# Designing a minibinder for a Ciona FAS1 domain-containing protein

A phenylalanine on a helix crowded with arginines and lysines is the most distinctive residue of this site, setting a greasy ring among positive charges. The target is a FAS1 domain-containing protein from Ciona intestinalis, possibly just one domain of it.

Target sequence: MQRILDGDGDFTFFAPSNAAFERIPRHVRNRLFRKRQLLTRVIRFHLISGFSCSDKLQQRSYRHRTHLGGSVFTCPKKRGIFLGRKRKRLRAKVTESDIEASNGVIHAINNLLLPRKFKLLH

The starting binder is a helical design of 80 residues: MSERALAKFLDIYAYAALALAALGREDPNPERRRLYRRLGRLAEEYLRALRAARSPEERRRIRRRYIEPFRRVEEELDRQ

Predicted complex (target, then binder):
């Protein structure tokens, strides 16, 4: 398989499923929904530069810088690829990998990733 | 969102739109509820068409076709 170019327009997106959004507390969901700027920032936290297919993510743990800033960690485990804000607290799991996108790859995940210092108040 | 930015990130936006449609069922504004349902159906149609496409050129044609419909729903949502 030929390697897809890194950087310049390629992306990897960890797409929260509908179920992932339903798992967050109702007041957080309502604020994300009403404050579209907050939702946009959360989506940027799920977006990293470069092409990271499941084959790459299964080789070892990685620290990925997000388009919001900060980091998301991915860790291969026996039961799949897990991810979260901290290496020791991987709250999300990839449920469908390698979904083709125009300049990248999308992985569906079963939980929402929120930046640690992110305030959802206003 | 500009047309150029939307064309570049349309696939990401479509996946976000599915999530917004699910959350939008609880919006107290009935017009926003309707717009989020339209957005979700548009996203499902777009992603289904992309998955059925047999060539990169067909995918580019599909993406180009869906930029304006997504933009229109977004503009209507911004007016609410």

That phenylalanine is the target's Phe33. Nothing here is measured in an assay: the structures are modelled, and each verdict comes from a computed assessment of the interface. Every variant is built on and compared with the parent sequence, meaning the best design so far. Swaps always refer to binder residues.

## 1. G24Y/E74Q

Gly24, on the binder's first helix, only grazes target Phe33, while Glu74, on the third, forms a salt bridge with target Arg36.

Predicted affinity is about the same, so the parent sequence stays. In a shifted pose, Tyr24 lies against the target's Phe33 and Arg36, Gln74 has no lasting partner, and binder Glu26 loses its salt bridge to target Arg29. New packing may be offsetting the lost charge pairs.

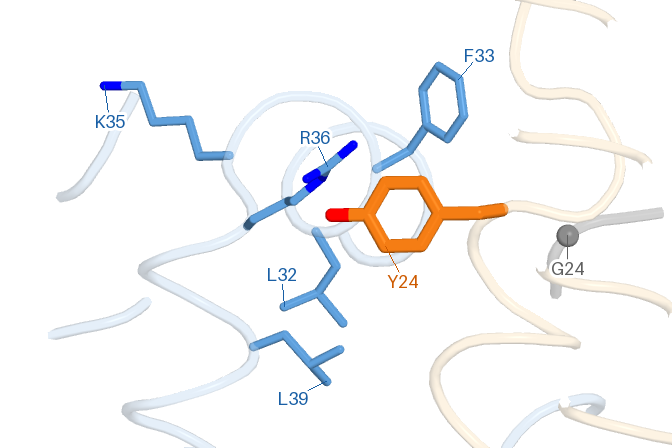
G24Y near target Phe33 and Arg36, with the old side chain gray, the new one orange and target residues blue, as in all close-ups. Each close-up shows one of several predicted models, with close polar atoms joined by dashes; the discussion ignores those that don't recur across predictions.

## 2. A22D/L23M/E26G

In the first helix, Ala22 touches target Asn18, and Leu23 rests on the target's Phe21, Arg29 and Phe33. Glu26, in the following loop, pairs with that same arginine.

The swaps leave predicted affinity essentially unchanged and are dropped. The binder docks differently, with Asp22 forming a salt bridge to target Arg36 and neither Met23 nor Gly26 holding a contact. With the pose changed, this says little about the original contacts.

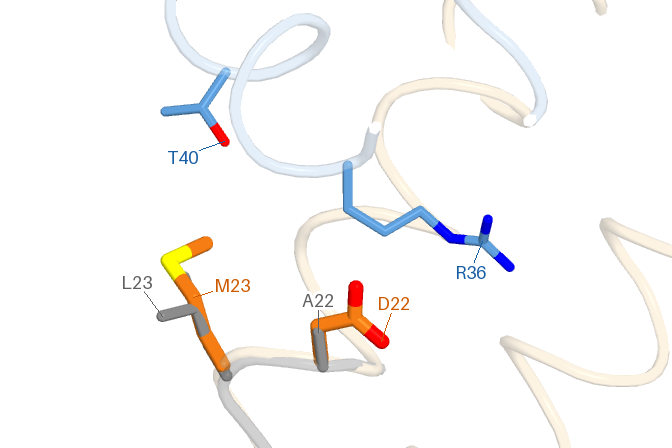
L23M and A22D with target Arg36 and Thr40, the old binder laid onto the new pose.

## 3. I12L

Ile12, in the first helix, sits against a hydrophobic patch made of the target's Phe11, Phe13 and Leu47.

There is no real change in predicted affinity, and the parent sequence stands. Leu12 keeps target Phe13 and Leu47 but loses Phe11, while binder Phe9 picks up target Leu5. The two isomers appear to fill this spot about equally well.

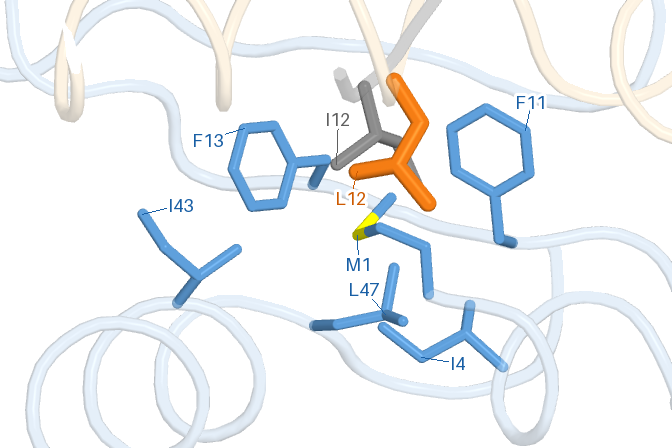
I12L beside target Phe11, Phe13 and Leu47.

## 4. D11P/D27L/E74Y

Asp11, in the first helix, hydrogen bonds to the backbone of target Ser102. Loop residue Asp27 brushes target Phe33, and Glu74 pairs with target Arg36.

Predicted affinity is lower, and the variant is discarded. No reliable pose emerges. Proline cannot reproduce the aspartate's hydrogen bond and tends to disrupt helices, making it a suspect, though three swaps share the result.

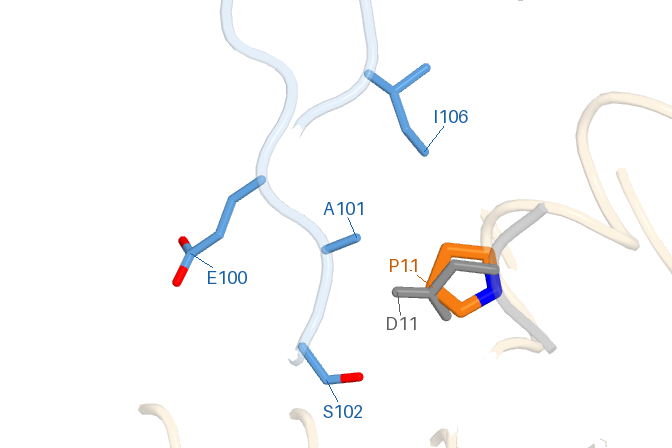
D11P next to target Ala101 and Ser102.

## 5. A5V/D11R/Y15L

All three positions lie in the first helix. Ala5 has no regular partner, Asp11 bonds to the backbone of target Ser102, and Tyr15 covers the target's Ala15, Ile99 and Ile106.

This combination gives lower predicted affinity and an uncertain pose, so it is set aside. Arginine reverses the charge at 11 and leucine covers less surface at 15; either could be responsible.

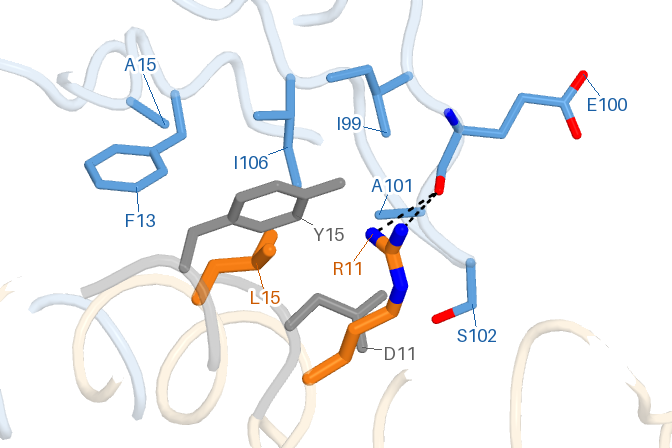
D11R and Y15L facing target Ala15, Ile99, Ser102 and Ile106.

## 6. Y15W/A19L/E26D

Tyr15 lies on the target's Ala15, Ile99 and Ile106. One turn along, Ala19 touches target Phe21, and Glu26 bridges to target Arg29.

The parent sequence survives, since predicted affinity is lower for the variant. Its docking is unresolved. Tryptophan may be too bulky for the tyrosine's place, but the swaps cannot be separated.

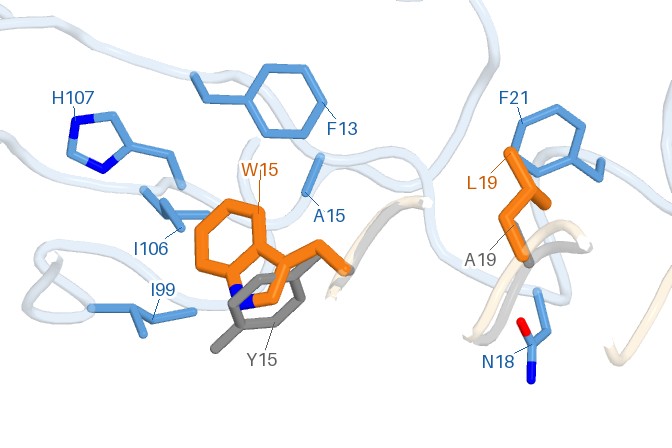
Y15W and A19L near target Ala15, Phe21 and Ile106, the variant laid onto the earlier design's pose.

## 7. L23Y

Leu23 nestles among the target's Phe21, Arg29 and Phe33.

On its own, this swap makes predicted affinity lower, and it is not kept. The model cannot place the binder with confidence. A long, rigid ring with a polar tip probably fits poorly in the space leucine occupies.

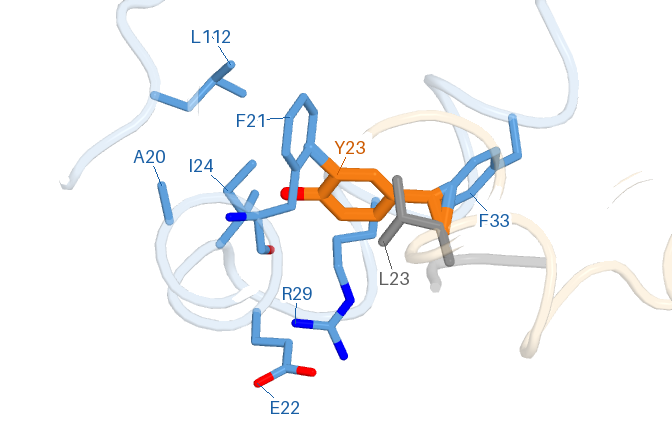
L23Y among target Phe21, Arg29 and Phe33.

## 8. F9Y/A19L/G24R

Along the first helix, Phe9 makes only glancing contact with target Leu47, Ala19 meets target Phe21, and Gly24 skims target Phe33.

Predicted affinity is higher, and this variant becomes the parent sequence. The pose shifts. Tyr9 packs against the target's Leu5 and Phe11 and hydrogen bonds to the backbone of its Leu5 and Gly7. Leu19 spans target Phe21 and Leu39, while Arg24 lies on target Phe33 and bonds to its backbone. Binder Lys8 gains a backbone hydrogen bond to target Ser102, though the Glu26 salt bridge goes.

Added packing with polar anchors at both ends of the helix is a plausible explanation, but no single swap can claim it. A19L was also in variant 6, so leucine there is evidently tolerable in the right company.

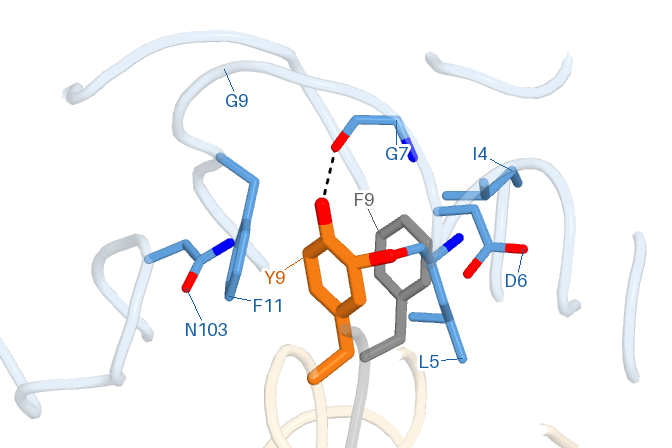
F9Y beside target Leu5, Gly7 and Phe11.

## 9. I12L/L23I

In the current parent sequence, Ile12 contacts the target's Leu5, Phe11 and Phe13, and Leu23 contacts its Arg29, Leu32 and Leu39.

The pair yields higher predicted affinity, and both swaps carry forward. Leu12 keeps all three partners and adds target Leu47. Ile23 settles on target Leu32 and Phe33, and binder Ala22 gains a backbone hydrogen bond to target Arg29. The likely benefit is a better hydrophobic fit. I12L was neutral in variant 3, but on a different background, so the credit cannot simply go to L23I.

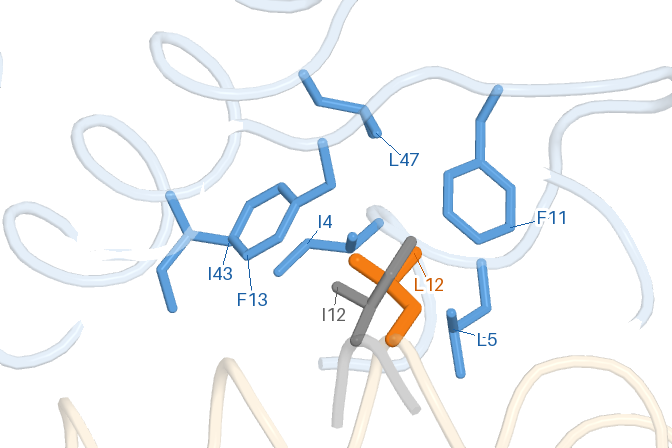
I12L with target Leu5, Phe11, Phe13 and Leu47.

## 10. L20M/E26R/D27N

Leu20, in the first helix, touches target Leu39. In the loop, Glu26 now has no consistent partner, and Asp27 rests on target Phe33.

Predicted affinity is much lower, with no trustworthy pose, and the variant is rejected. Removing two acids and adding an arginine beside a strongly basic target helix could cause repulsion, although the methionine may also contribute.

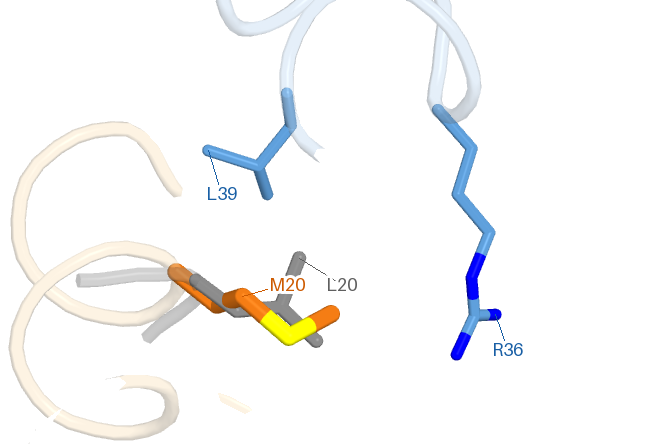
L20M near target Arg36 and Leu39.

## 11. L20E

Leu20, with its contact to target Leu39, is now changed alone.

The result is much higher predicted affinity and a new parent sequence. Glu20 still packs against target Leu39. Binder Arg24 adds a hydrogen bond to the backbone of target Leu32, while Ala22 loses its bond to target Arg29. These small changes do not explain so large a gain. Negative charge may suit the basic neighborhood, but Glu20 forms no salt bridge.

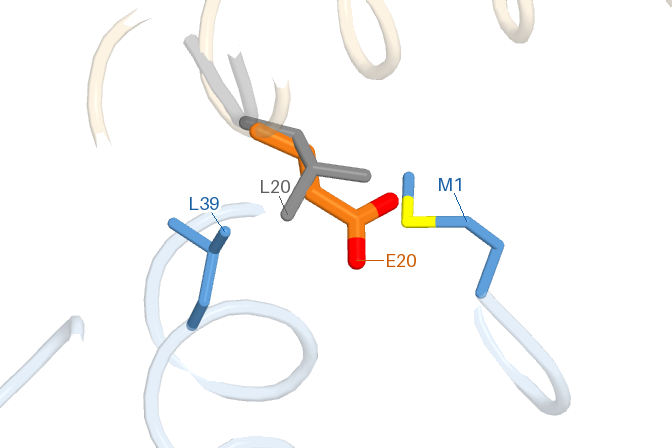
L20E with target Met1 and Leu39.

## 12. Y9M/A16G

Tyr9 packs against the target's Leu5, Phe11 and Asn103 and bonds to the backbone of its Gly7 and Gly9. Ala16, mid-helix, touches target Met1 and Ile43.

Neither swap is kept, as predicted affinity is far lower and the pose is undetermined. Methionine lacks the ring and hydroxyl, while glycine removes a packing methyl group and destabilizes helices. Both losses could matter.

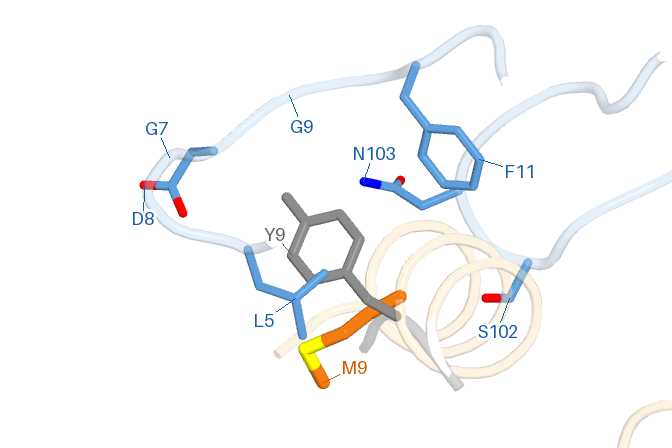
Y9M near target Leu5, Gly7, Gly9 and Phe11, the variant laid onto the earlier design's pose.

## 13. R51Y

Arg51 reaches from the binder's second helix to form a salt bridge with Glu96, on a target strand.

Much lower predicted affinity follows, so the arginine stays. Tyr51 hardly reaches target Glu96 and has no positive charge to offer it. Because this is a lone swap, it is good evidence that the charge pair matters in the model.

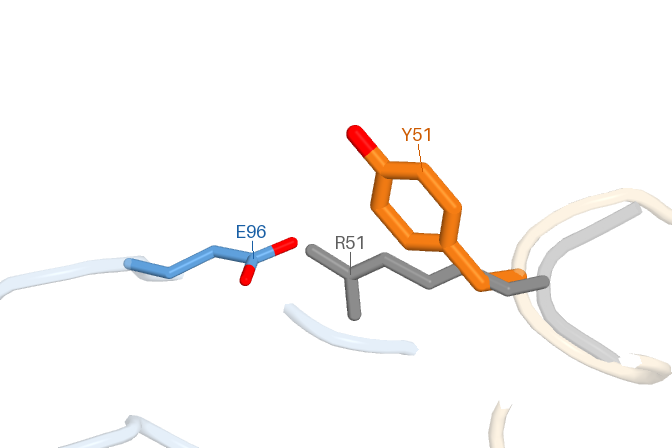
R51Y opposite target Glu96.

## 14. R24S

Arg24 lies against the target's Phe33 and Arg36 and hydrogen bonds to the backbone of its Leu32 and Phe33.

With serine, predicted affinity is lower, and the parent sequence is retained. Ser24 hydrogen bonds to target Arg36, but the backbone bonds and packing disappear, and binder Ile23 loses target Phe33. Arginine's reach and hydrogen bond donors seem worth the cost of sitting near another positive charge.

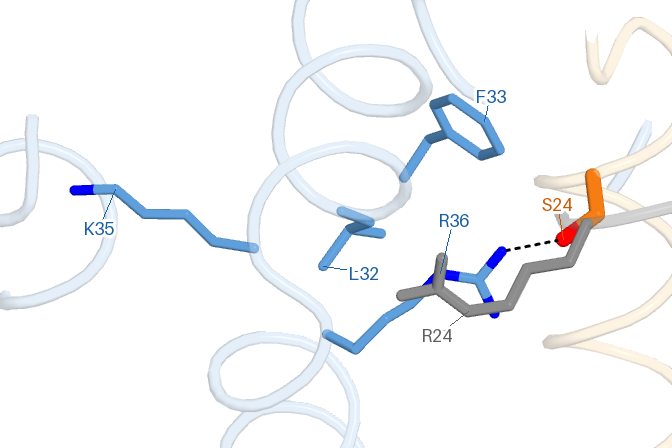
R24S beside target Leu32, Phe33 and Arg36.

## 15. D11N/A22I/R51M

Asp11 touches target Ala101 and bonds to the backbone of target Ser102. Ala22 meets target Phe21, and Arg51 pairs with target Glu96.

Predicted affinity comes out far lower, and the variant, which has no dependable pose, is dropped. Given variant 13, losing the charge at 51 may be enough, so the other two swaps remain hard to judge.

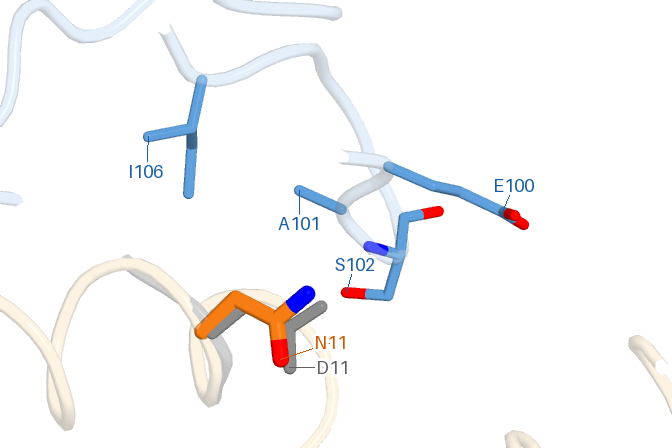
D11N near target Ala101 and Ser102, the variant laid onto the earlier design's pose.

## 16. E20I

Glu20 rests its side chain against target Leu39.

Isoleucine gives higher predicted affinity and joins the parent sequence. Ile20 contacts both Leu39 and Ile43 of the target. Nearby, binder Leu18 gains target Phe21, Leu19 gains target Leu112, and Ala22 recovers its bond to target Arg29.

Position 20 therefore does not need a negative charge. Since glutamate and isoleucine both outrank leucine, hydrophobicity alone is no explanation either. Side-chain shape, and how it seats the helix, may matter more.

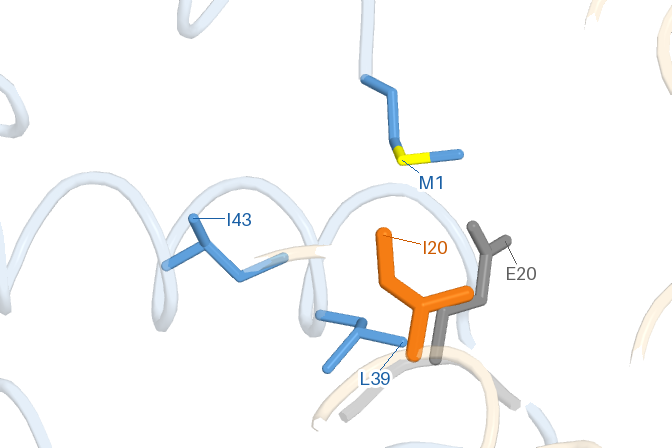
E20I with target Leu39 and Ile43.

## 17. D11E/Y13L/P28Y

Asp11 holds its contacts with target Ala101 and the Ser102 backbone. Tyr13, also in the first helix, touches target Met1, and loop residue Pro28 leans on target Phe33.

For this trio predicted affinity is much lower, leaving the parent sequence in place. No convincing pose is found. Glutamate may be too long for the backbone bond, or losing proline may reshape the loop, but neither idea is tested alone.

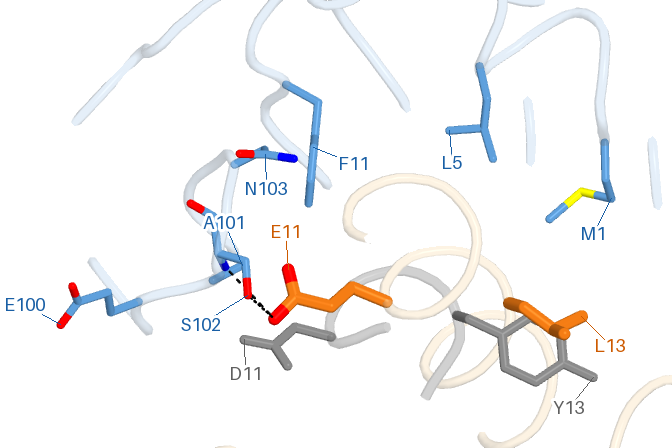
D11E and Y13L near target Met1, Ala101 and Ser102.

## The best design and what this target wants

Variant 16 is the best overall, carrying F9Y/I12L/A19L/L20I/L23I/G24R. Its modelled interface is confident, and its predicted affinity is much higher than the starting design's.

Final sequence: MSERALAKYLDLYAYAALLIAAIRREDPNPERRRLYRRLGRLAEEYLRALRAARSPEERRRIRRRYIEPFRRVEEELDRQ

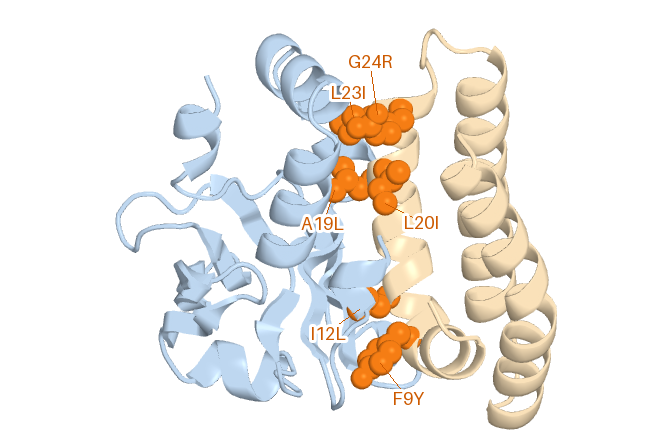
The final complex, with the target pale blue, the binder pale orange and side chains that differ from the start as orange spheres.

The predictions favor one long helix with a hydrophobic face. Binder Leu12 covers the target's Leu5, Phe11, Phe13 and Leu47, and Tyr15 covers its Phe13, Ala15 and Ile106. Medium aliphatic side chains at 19, 20 and 23 continue the stripe across the target's Phe21, Leu39, Ile43, Leu32 and Phe33, with isoleucine the best tried at 20.

At the ends of that stripe, the favored side chains both pack and hydrogen bond to target backbone: tyrosine at 9 and arginine at 24. Binder Asp11 bonds to target Ser102, and Arg51 supplies a positive partner for target Glu96. Binder Arg59 also pairs with target Glu100, though it is never varied.

The clearest things to avoid, each tested alone, are tyrosine at 23 or 51 and serine at 24. Replacing Asp11 or Tyr15, changing Tyr9 and Ala16, or making the loop at 26 and 27 more positive also accompanies lower predicted affinity, but only in combined swaps, so those warnings are less certain.